Swapping side chains on a minibinder for an ArsC family reductase

The target, an ArsC family reductase from a Xanthomonadales bacterium: MKIFGIKNCDKIKKTILWCAQNQRMCYFHDYRVDGTDEELLNHFLKQHPLEELINKKSTTWRNLSDHEKSNLNKNLVINNPTLLIRPIVENNGEITIGFFPEKW

The starting binder, 82 residues long: NTKEEILEIIKEYAKKQPSIAKKIFEDEELAKAFKKMGKVYAEKFKEKGFSEQEEIAFILLAIYLIYFDDIDLAQKLLRLVQ

Backbone model:
């Protein structure tokens, strides 16, 4: 089970603790420390449109210009990885957006 | 020896264990996680030759590292017992 997000996020802590409680082998990928590149983003895009990956409650989103918000694209996300929802979870090939343990 | 490596990590936190336990048992969700992990890991710790006290110390430390300190060390610790 692979967990994508940011180390200090409460939902990431909750997800990792859920793995420990359920004896799941989990691997954590930090968007900033481990990186966010086009290959990772294309991997998510195979199952979810770009708009579904975006945390519109983030400060990063709120600080975008109206032009940037209207022209959301892969390069904007690669350059601003804190736009991404956390957690994103890959389990048995299925990618879920957000904290949904019933699907894992 | 993975048991020795686990015990060495636990020993580094031994002085902090009373404060770690306090933080965990004050939080209802973390206390529930402790109880669930105790049930889930019981056979595995027994098979690996850990005492009950060593199991308790491991579970408290894993939860503490996830929530308050070092997620990378928490994942290392959890992988060593799996």
């Amino acid at each position: 089970m692979k967990i994508f997000g940011i180390k200090n996020c409460d939902k990431i802590k909750k997800t990792i603790l859920w793995c420990a409680q359920n004896q799941r082998m989990c691997y954590f990928h930090d968007y900033r420390v481990d990186g966010t590149d086009e290959e990772l983003l294309n991997h998510f895009l195979k199952q979810h449109p770009l708009e579904e990956l975006i945390n519109k409650k983030s400060t990063t989103w709120r600080n975008l210009s109206d032009h940037e918000k209207s022209n959301l694209n892969k390069n904007l996300v690669i350059n601003n990885p804190t736009l991404l929802i956390r957690p994103i979870v890959e389990n048995n090939g299925e990618i879920t957006i957000g904290f949904f343990p019933e699907k894992w | 020896n993975t048991k020795e490596e686990i015990l060495e990590i636990i020993k580094e936190y031994a002085k902090k264990q009373p404060s770690i336990a306090k933080k965990i048992f004050e939080d209802e969700e973390l206390a529930k996680a402790f109880k669930k992990m105790g049930k889930v890991y019981a056979e595995k710790f027994k098979e690996k030759g850990f005492s009950e006290q060593e199991e308790i110390a491991f579970i408290l430390l894993a939860i503490y590292l996830i929530y308050f300190d070092d997620i990378d060390l928490a994942q290392k610790l959890l992988r060593l017992v799996q």

The site centres on a target helix bearing Lys13, Ile16, Leu17, Ala20 and Gln21. Beside it lie the loop residues Lys7 and Gln23 through Met25, and a strand from Cys26 to Phe28. The binder meets this surface with its second, third and fourth helices and its tail.

Every structure and binding change here is computed; none has been measured. Each trial makes one swap in the working design, the best binder so far, and is judged against it.

Binder Leu30, in helix 2, only grazes target Leu17. Would Leu30→Thr make the binder better?

Prediction: Probably not; it looks worse. Threonine finds no lasting contact, and binder Ala33 loses target Gln21. Even a marginal leucine may help shelter the interface's nonpolar edge.

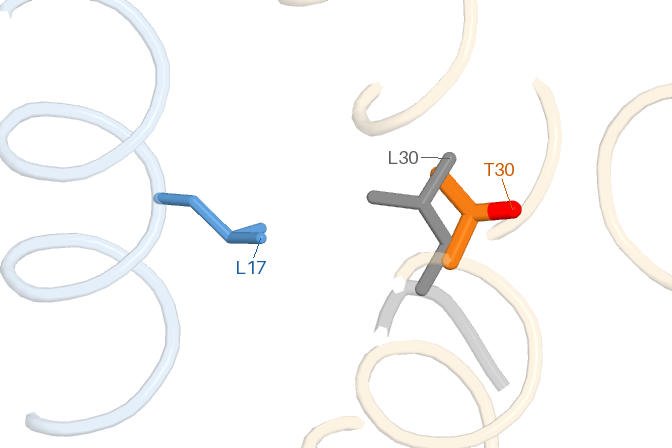
Leu30→Thr near target Leu17, with the old side chain gray, the new one orange and target residues blue. Only one of the repeated predictions is pictured each time, with dashes for its possible hydrogen bonds; only those that persist from model to model count as bonds in the text.

Binder Ala33, in helix 2, rests against target Leu17 and Gln21. Is the Ala33→His variant going to bind the target worse?

Prediction: Yes, far worse. Histidine keeps Leu17 and hydrogen-bonds to Gln21, but contacts shift elsewhere, and binder Tyr41 slips off target Gln23. The ring may be too bulky for this close approach.

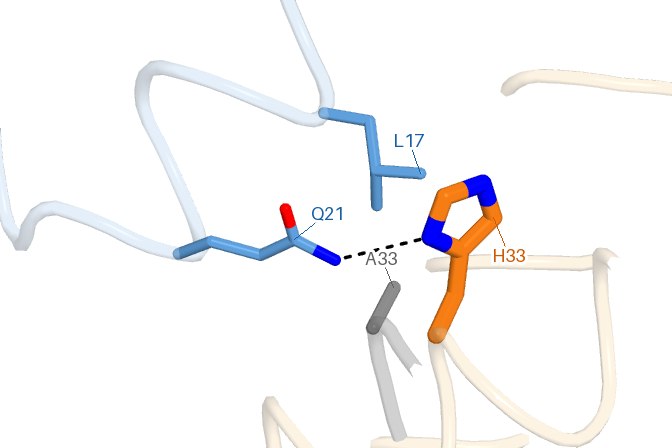
Ala33→His with target Leu17 and Gln21.

Binder Val40, in helix 2, lies against target Gln23 and hydrogen-bonds to it through its own backbone. Is Val40→Lys affinity-enhancing, affinity-reducing or affinity-neutral?

Prediction: About neutral. The hydrogen bond goes, but lysine still leans on Gln23. Its carbon stem probably stands in for valine.

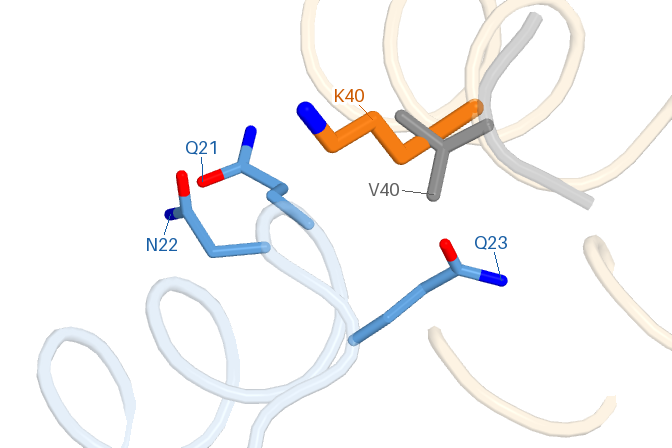
Val40→Lys with target Gln21, Asn22 and Gln23.

Return to binder Ala33, tucked against target Leu17 and Gln21. How does Ala33→Arg alter the interaction?

Prediction: It is greatly diminished. Like histidine, arginine keeps Leu17 and hydrogen-bonds to Gln21, while binder Gln82 now loses target Met25. Both results suggest that a new hydrogen bond cannot pay for crowding here.

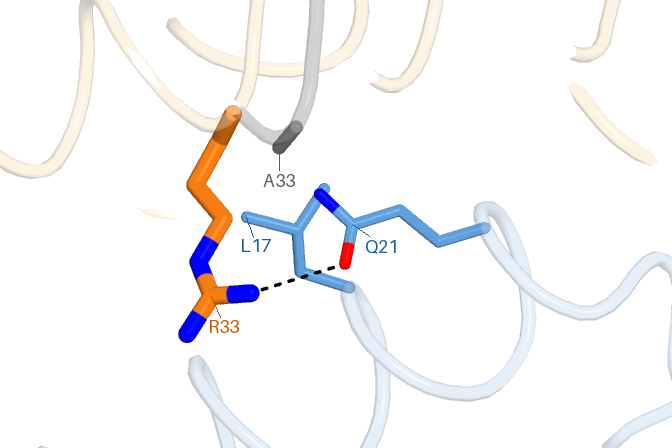
Ala33→Arg with target Leu17 and Gln21.

Binder Gln75, in helix 4, hydrogen-bonds to the backbone of target Cys26. Should we worry that Gln75→Trp might wreck binding?

Prediction: Yes, binding is expected to worsen. Tryptophan touches target Ile16 and Cys26 but gives up the hydrogen bond. Its large, rigid ring may fit poorly between helix and strand.

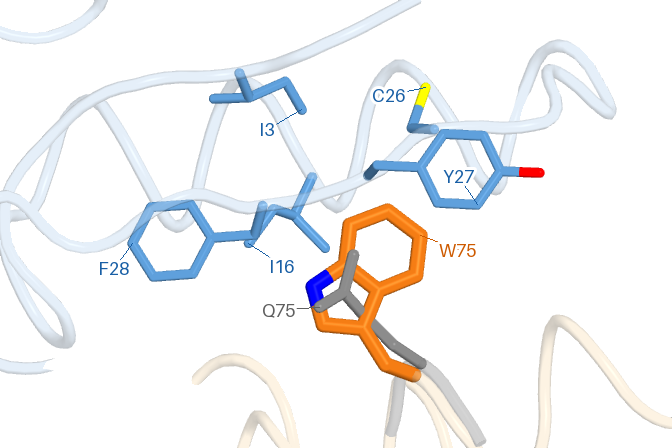
Gln75→Trp with target Ile16, Cys26, Tyr27 and Phe28.

Binder Lys32, in helix 2, has no stable contact with the target. Suppose we swap in Lys32→His. Is that an upgrade?

Prediction: No, more of a wash. Histidine merely brushes target Gln21, so the position probably lies too far out to matter much.

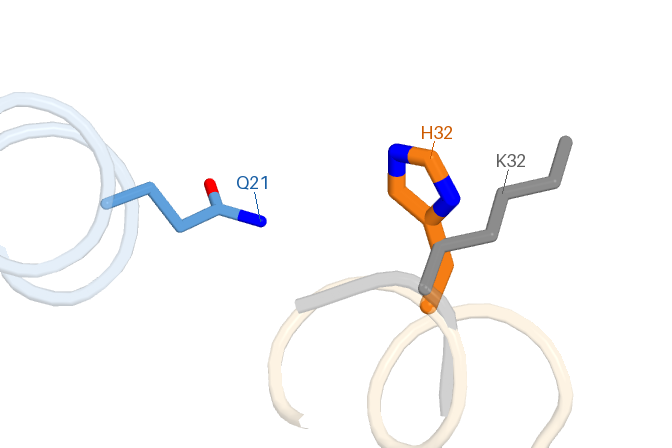
Lys32→His near target Gln21.

Binder Arg79, in helix 4, lies against target Met25. Would Arg79→Asn make the binder better?

Prediction: Probably, yes. Asparagine keeps Met25 and takes over from binder Gln75 in hydrogen-bonding to the target's Cys26 backbone. Binder Ile71, Gln75 and Gln82 gain target Phe28, Tyr27 and Gln23 respectively, though Ala33 loses Gln21. The short amide seems to let helix 4 settle along the strand. Asn79 joins the working design.

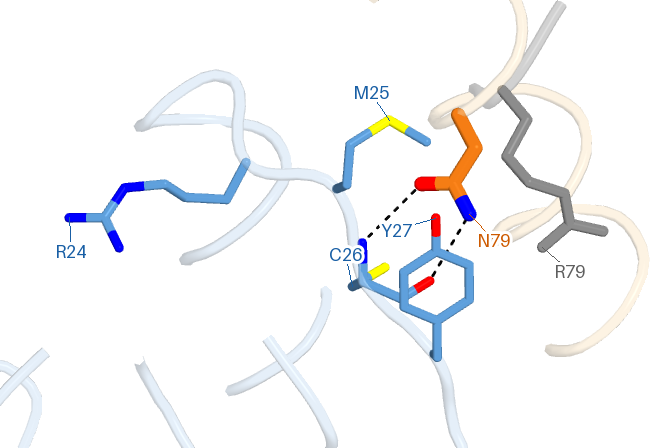
Arg79→Asn with target Met25, Cys26 and Tyr27.

Binder Asn79 now touches target Met25 and bonds to the Cys26 backbone. Is the Asn79→Glu variant going to bind worse?

Prediction: Yes, worse. Glutamate keeps Met25 but loses the bond. Binder Gln75 returns to the Cys26 backbone, and Ile71 leaves target Phe28. Longer than asparagine and unable to donate a hydrogen bond, glutamate apparently cannot hold the same arrangement.

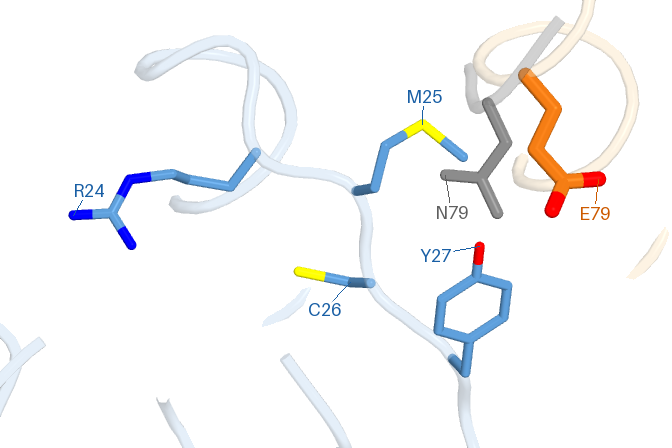
Asn79→Glu with target Met25, Cys26 and Tyr27.

Binder Tyr67, in helix 3, covers target Lys13 and Leu17, and its backbone hydrogen-bonds to Lys13. Does Tyr67→Gln enhance affinity, reduce it or leave it alone?

Prediction: It reduces affinity. The backbone bond survives, but both side-chain contacts vanish. The aromatic ring probably supplies a broad face for the leucine and the lysine's carbon stem, which glutamine lacks.

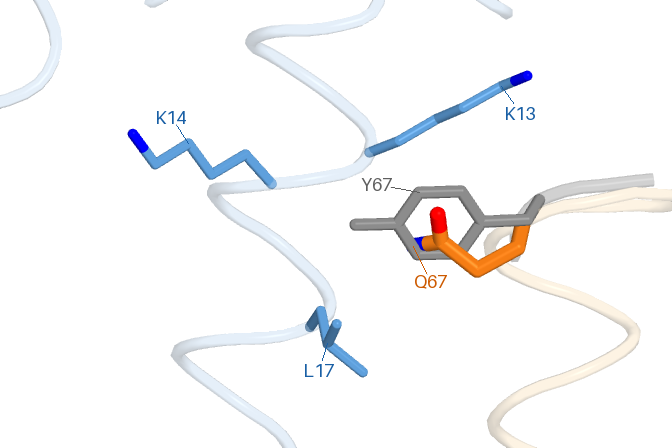
Tyr67→Gln with target Lys13, Lys14 and Leu17.

Binder Val40 still has its side chain and its backbone bond on target Gln23. How does Val40→Gln alter the interaction?

Prediction: It is diminished. Glutamine keeps the backbone bond but turns toward target Gln21, touching it and bonding to its backbone. Valine and lysine both lie against Gln23, so losing that contact may be the cost.

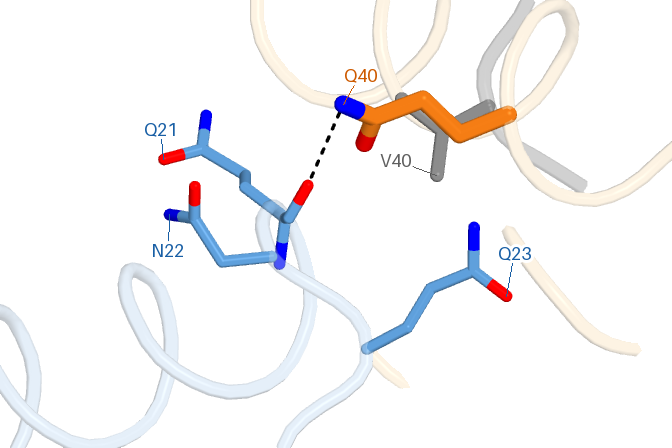
Val40→Gln with target Gln21, Asn22 and Gln23.

Binder Leu78, in helix 4, sits against target Ala20. Is there reason to fear Leu78→Met?

Prediction: Yes, binding should weaken. Methionine touches the same alanine, so the contacts offer no explanation. Perhaps a flexible, unbranched chain fills the space less snugly.

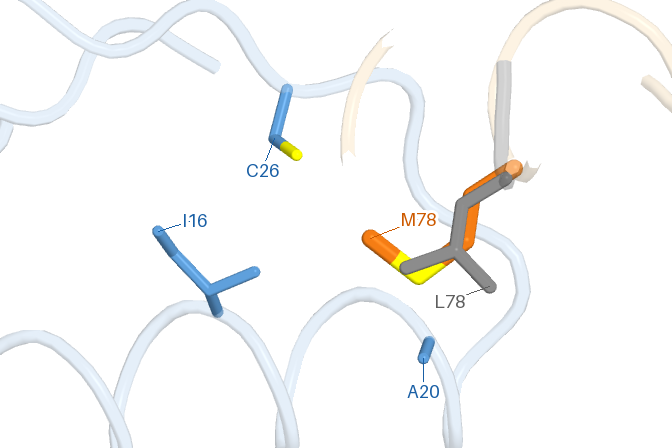
Leu78→Met with target Ile16, Ala20 and Cys26.

Binder Ile66, in helix 3, nestles among target Lys13, Ile16 and Leu17. Would Ile66→Met be an upgrade?

Prediction: No, a large downgrade. Methionine holds Ile16 and Leu17 but lets go of Lys13, and binder Tyr41 loses target Gln23. Being nonpolar seems insufficient here without isoleucine's shape.

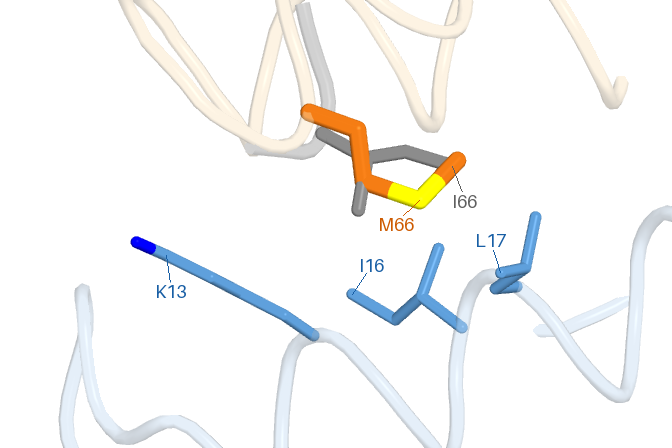
Ile66→Met with target Lys13, Ile16 and Leu17.

In the working design, binder Lys44, in helix 2, hydrogen-bonds to target Gln23. Would Lys44→Asp make the binder better?

Prediction: Probably not; it looks far worse. Aspartate also bonds to Gln23, yet binder Ile71 loses target Phe28, and Gln75 loses Tyr27 and its bond to the Phe28 backbone. Reversing the charge and shortening the chain may shift the whole binder, though the local contact does not show why.

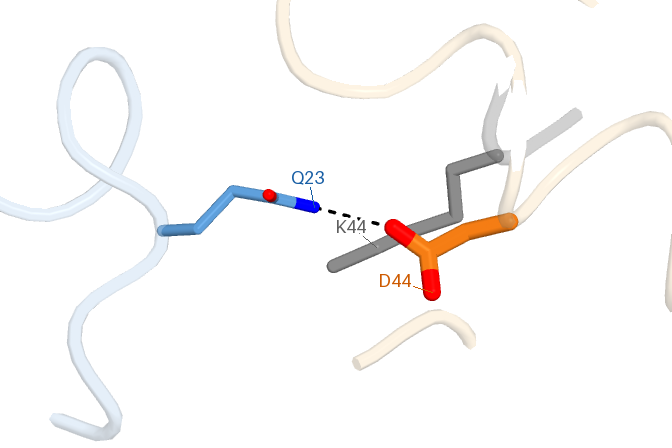
Lys44→Asp with target Gln23.

Binder Gln82, the last residue, touches target Gln23 and Met25. Is the Gln82→Arg variant going to bind worse?

Prediction: Yes, much worse. Arginine keeps both contacts, adds target Arg24 and bonds to its backbone, so the contacts do not account for the loss. Repulsion between the two arginines is one possibility.

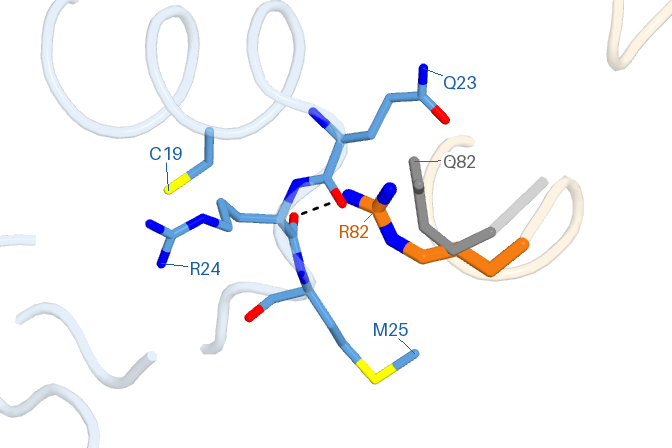
Gln82→Arg with target Gln23, Arg24 and Met25.

Consider binder Ile66 again, spanning target Lys13, Ile16 and Leu17. Is Ile66→Thr affinity-enhancing, affinity-reducing or affinity-neutral?

Prediction: Strongly affinity-reducing. Threonine branches like isoleucine but is shorter and polar, and it misses Leu17. Taken with methionine, this suggests the position needs to reach all three target residues at once.

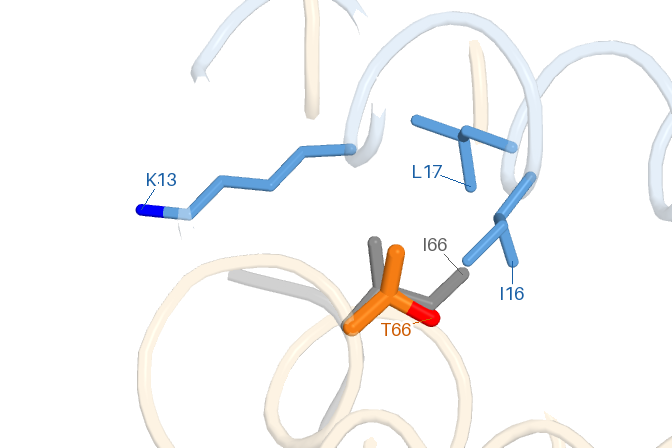
Ile66→Thr with target Lys13, Ile16 and Leu17.

Binder Gln75 now lies along target Cys26, Tyr27 and Phe28, bonding to the Phe28 backbone. How does Gln75→Leu alter the interaction?

Prediction: It is enhanced. Leucine gives up Tyr27 and the hydrogen bond, keeps Cys26 and Phe28, and adds target Ile16. This nonpolar patch seems to suit a medium hydrophobic side chain. Tryptophan may have been too large, although it was tried before Asn79 was present. Leu75 joins the working design.

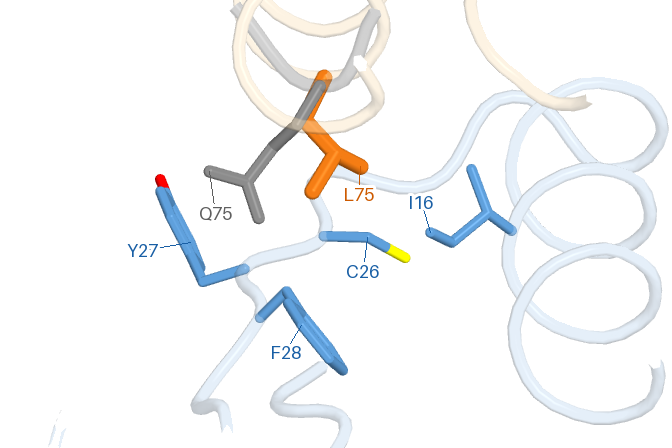
Gln75→Leu with target Ile16, Cys26, Tyr27 and Phe28.

Binder Leu78 remains against target Ala20. Should we worry about Leu78→Ala?

Prediction: Yes, binding is expected to worsen. Alanine makes no lasting target contact and probably leaves a gap, even though binder Met37 picks up target Gln21. Since methionine also falls short, both size and shape seem to count.

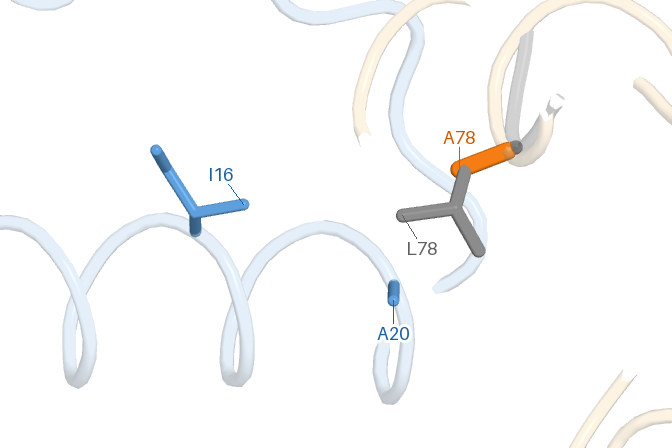
Leu78→Ala with target Ile16 and Ala20.

Binder Val40 still leans on target Gln23 and bonds to it through the backbone. Suppose we swap in Val40→Ile. Is that an upgrade?

Prediction: No, about even. Isoleucine loses the bond, keeps touching Gln23 and adds target Gln21. As with lysine, staying against Gln23 appears to be enough.

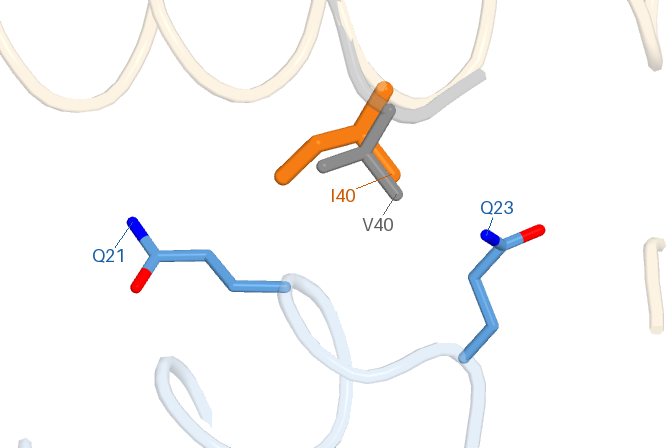
Val40→Ile with target Gln21 and Gln23.

The best design carries Arg79→Asn and Gln75→Leu. It is predicted to bind far better than the start, with a confidently modelled interface.

Its sequence: NTKEEILEIIKEYAKKQPSIAKKIFEDEELAKAFKKMGKVYAEKFKEKGFSEQEEIAFILLAIYLIYFDDIDLALKLLNLVQ

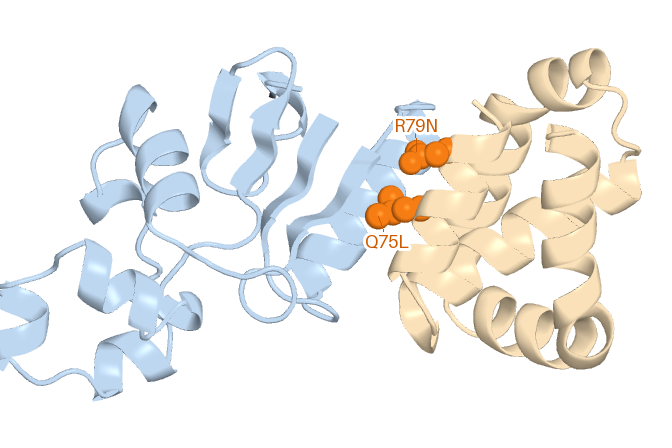
The final complex, target pale blue and binder pale orange, with the changed side chains, Leu75 and Asn79, as orange spheres.

What does this target want from a binder? Along its helix, the predictions favor closely fitted, largely nonpolar side chains: binder Ile66 across target Lys13, Ile16 and Leu17, Tyr67 over Lys13 and Leu17, Leu78 against Ala20, and a small Ala33 beside Leu17. Along its strand, they favor a medium hydrophobe, binder Leu75, against target Ile16, Cys26 and Phe28, and a short amide, Asn79, bonded to the Cys26 backbone.

Binder position 40 accepts valine, isoleucine or lysine, all of which lie against target Gln23, and Leu30, Lys44 and Gln82 each fare better than the one alternative tried. Binder Tyr41 bonds to the target's Ala20 backbone, Ile71 touches Phe28, and Asp72 forms a salt bridge with Lys7, though no trial tests these three.

The predictions argue against bulk at binder position 33, tryptophan at 75, acids at 44 or 79, glutamine at 40 or 67, arginine at 82, and shrinking or reshaping Ile66 and Leu78. On this surface, an added hydrogen bond by itself is a poor guide to predicted binding, and fit appears to matter more.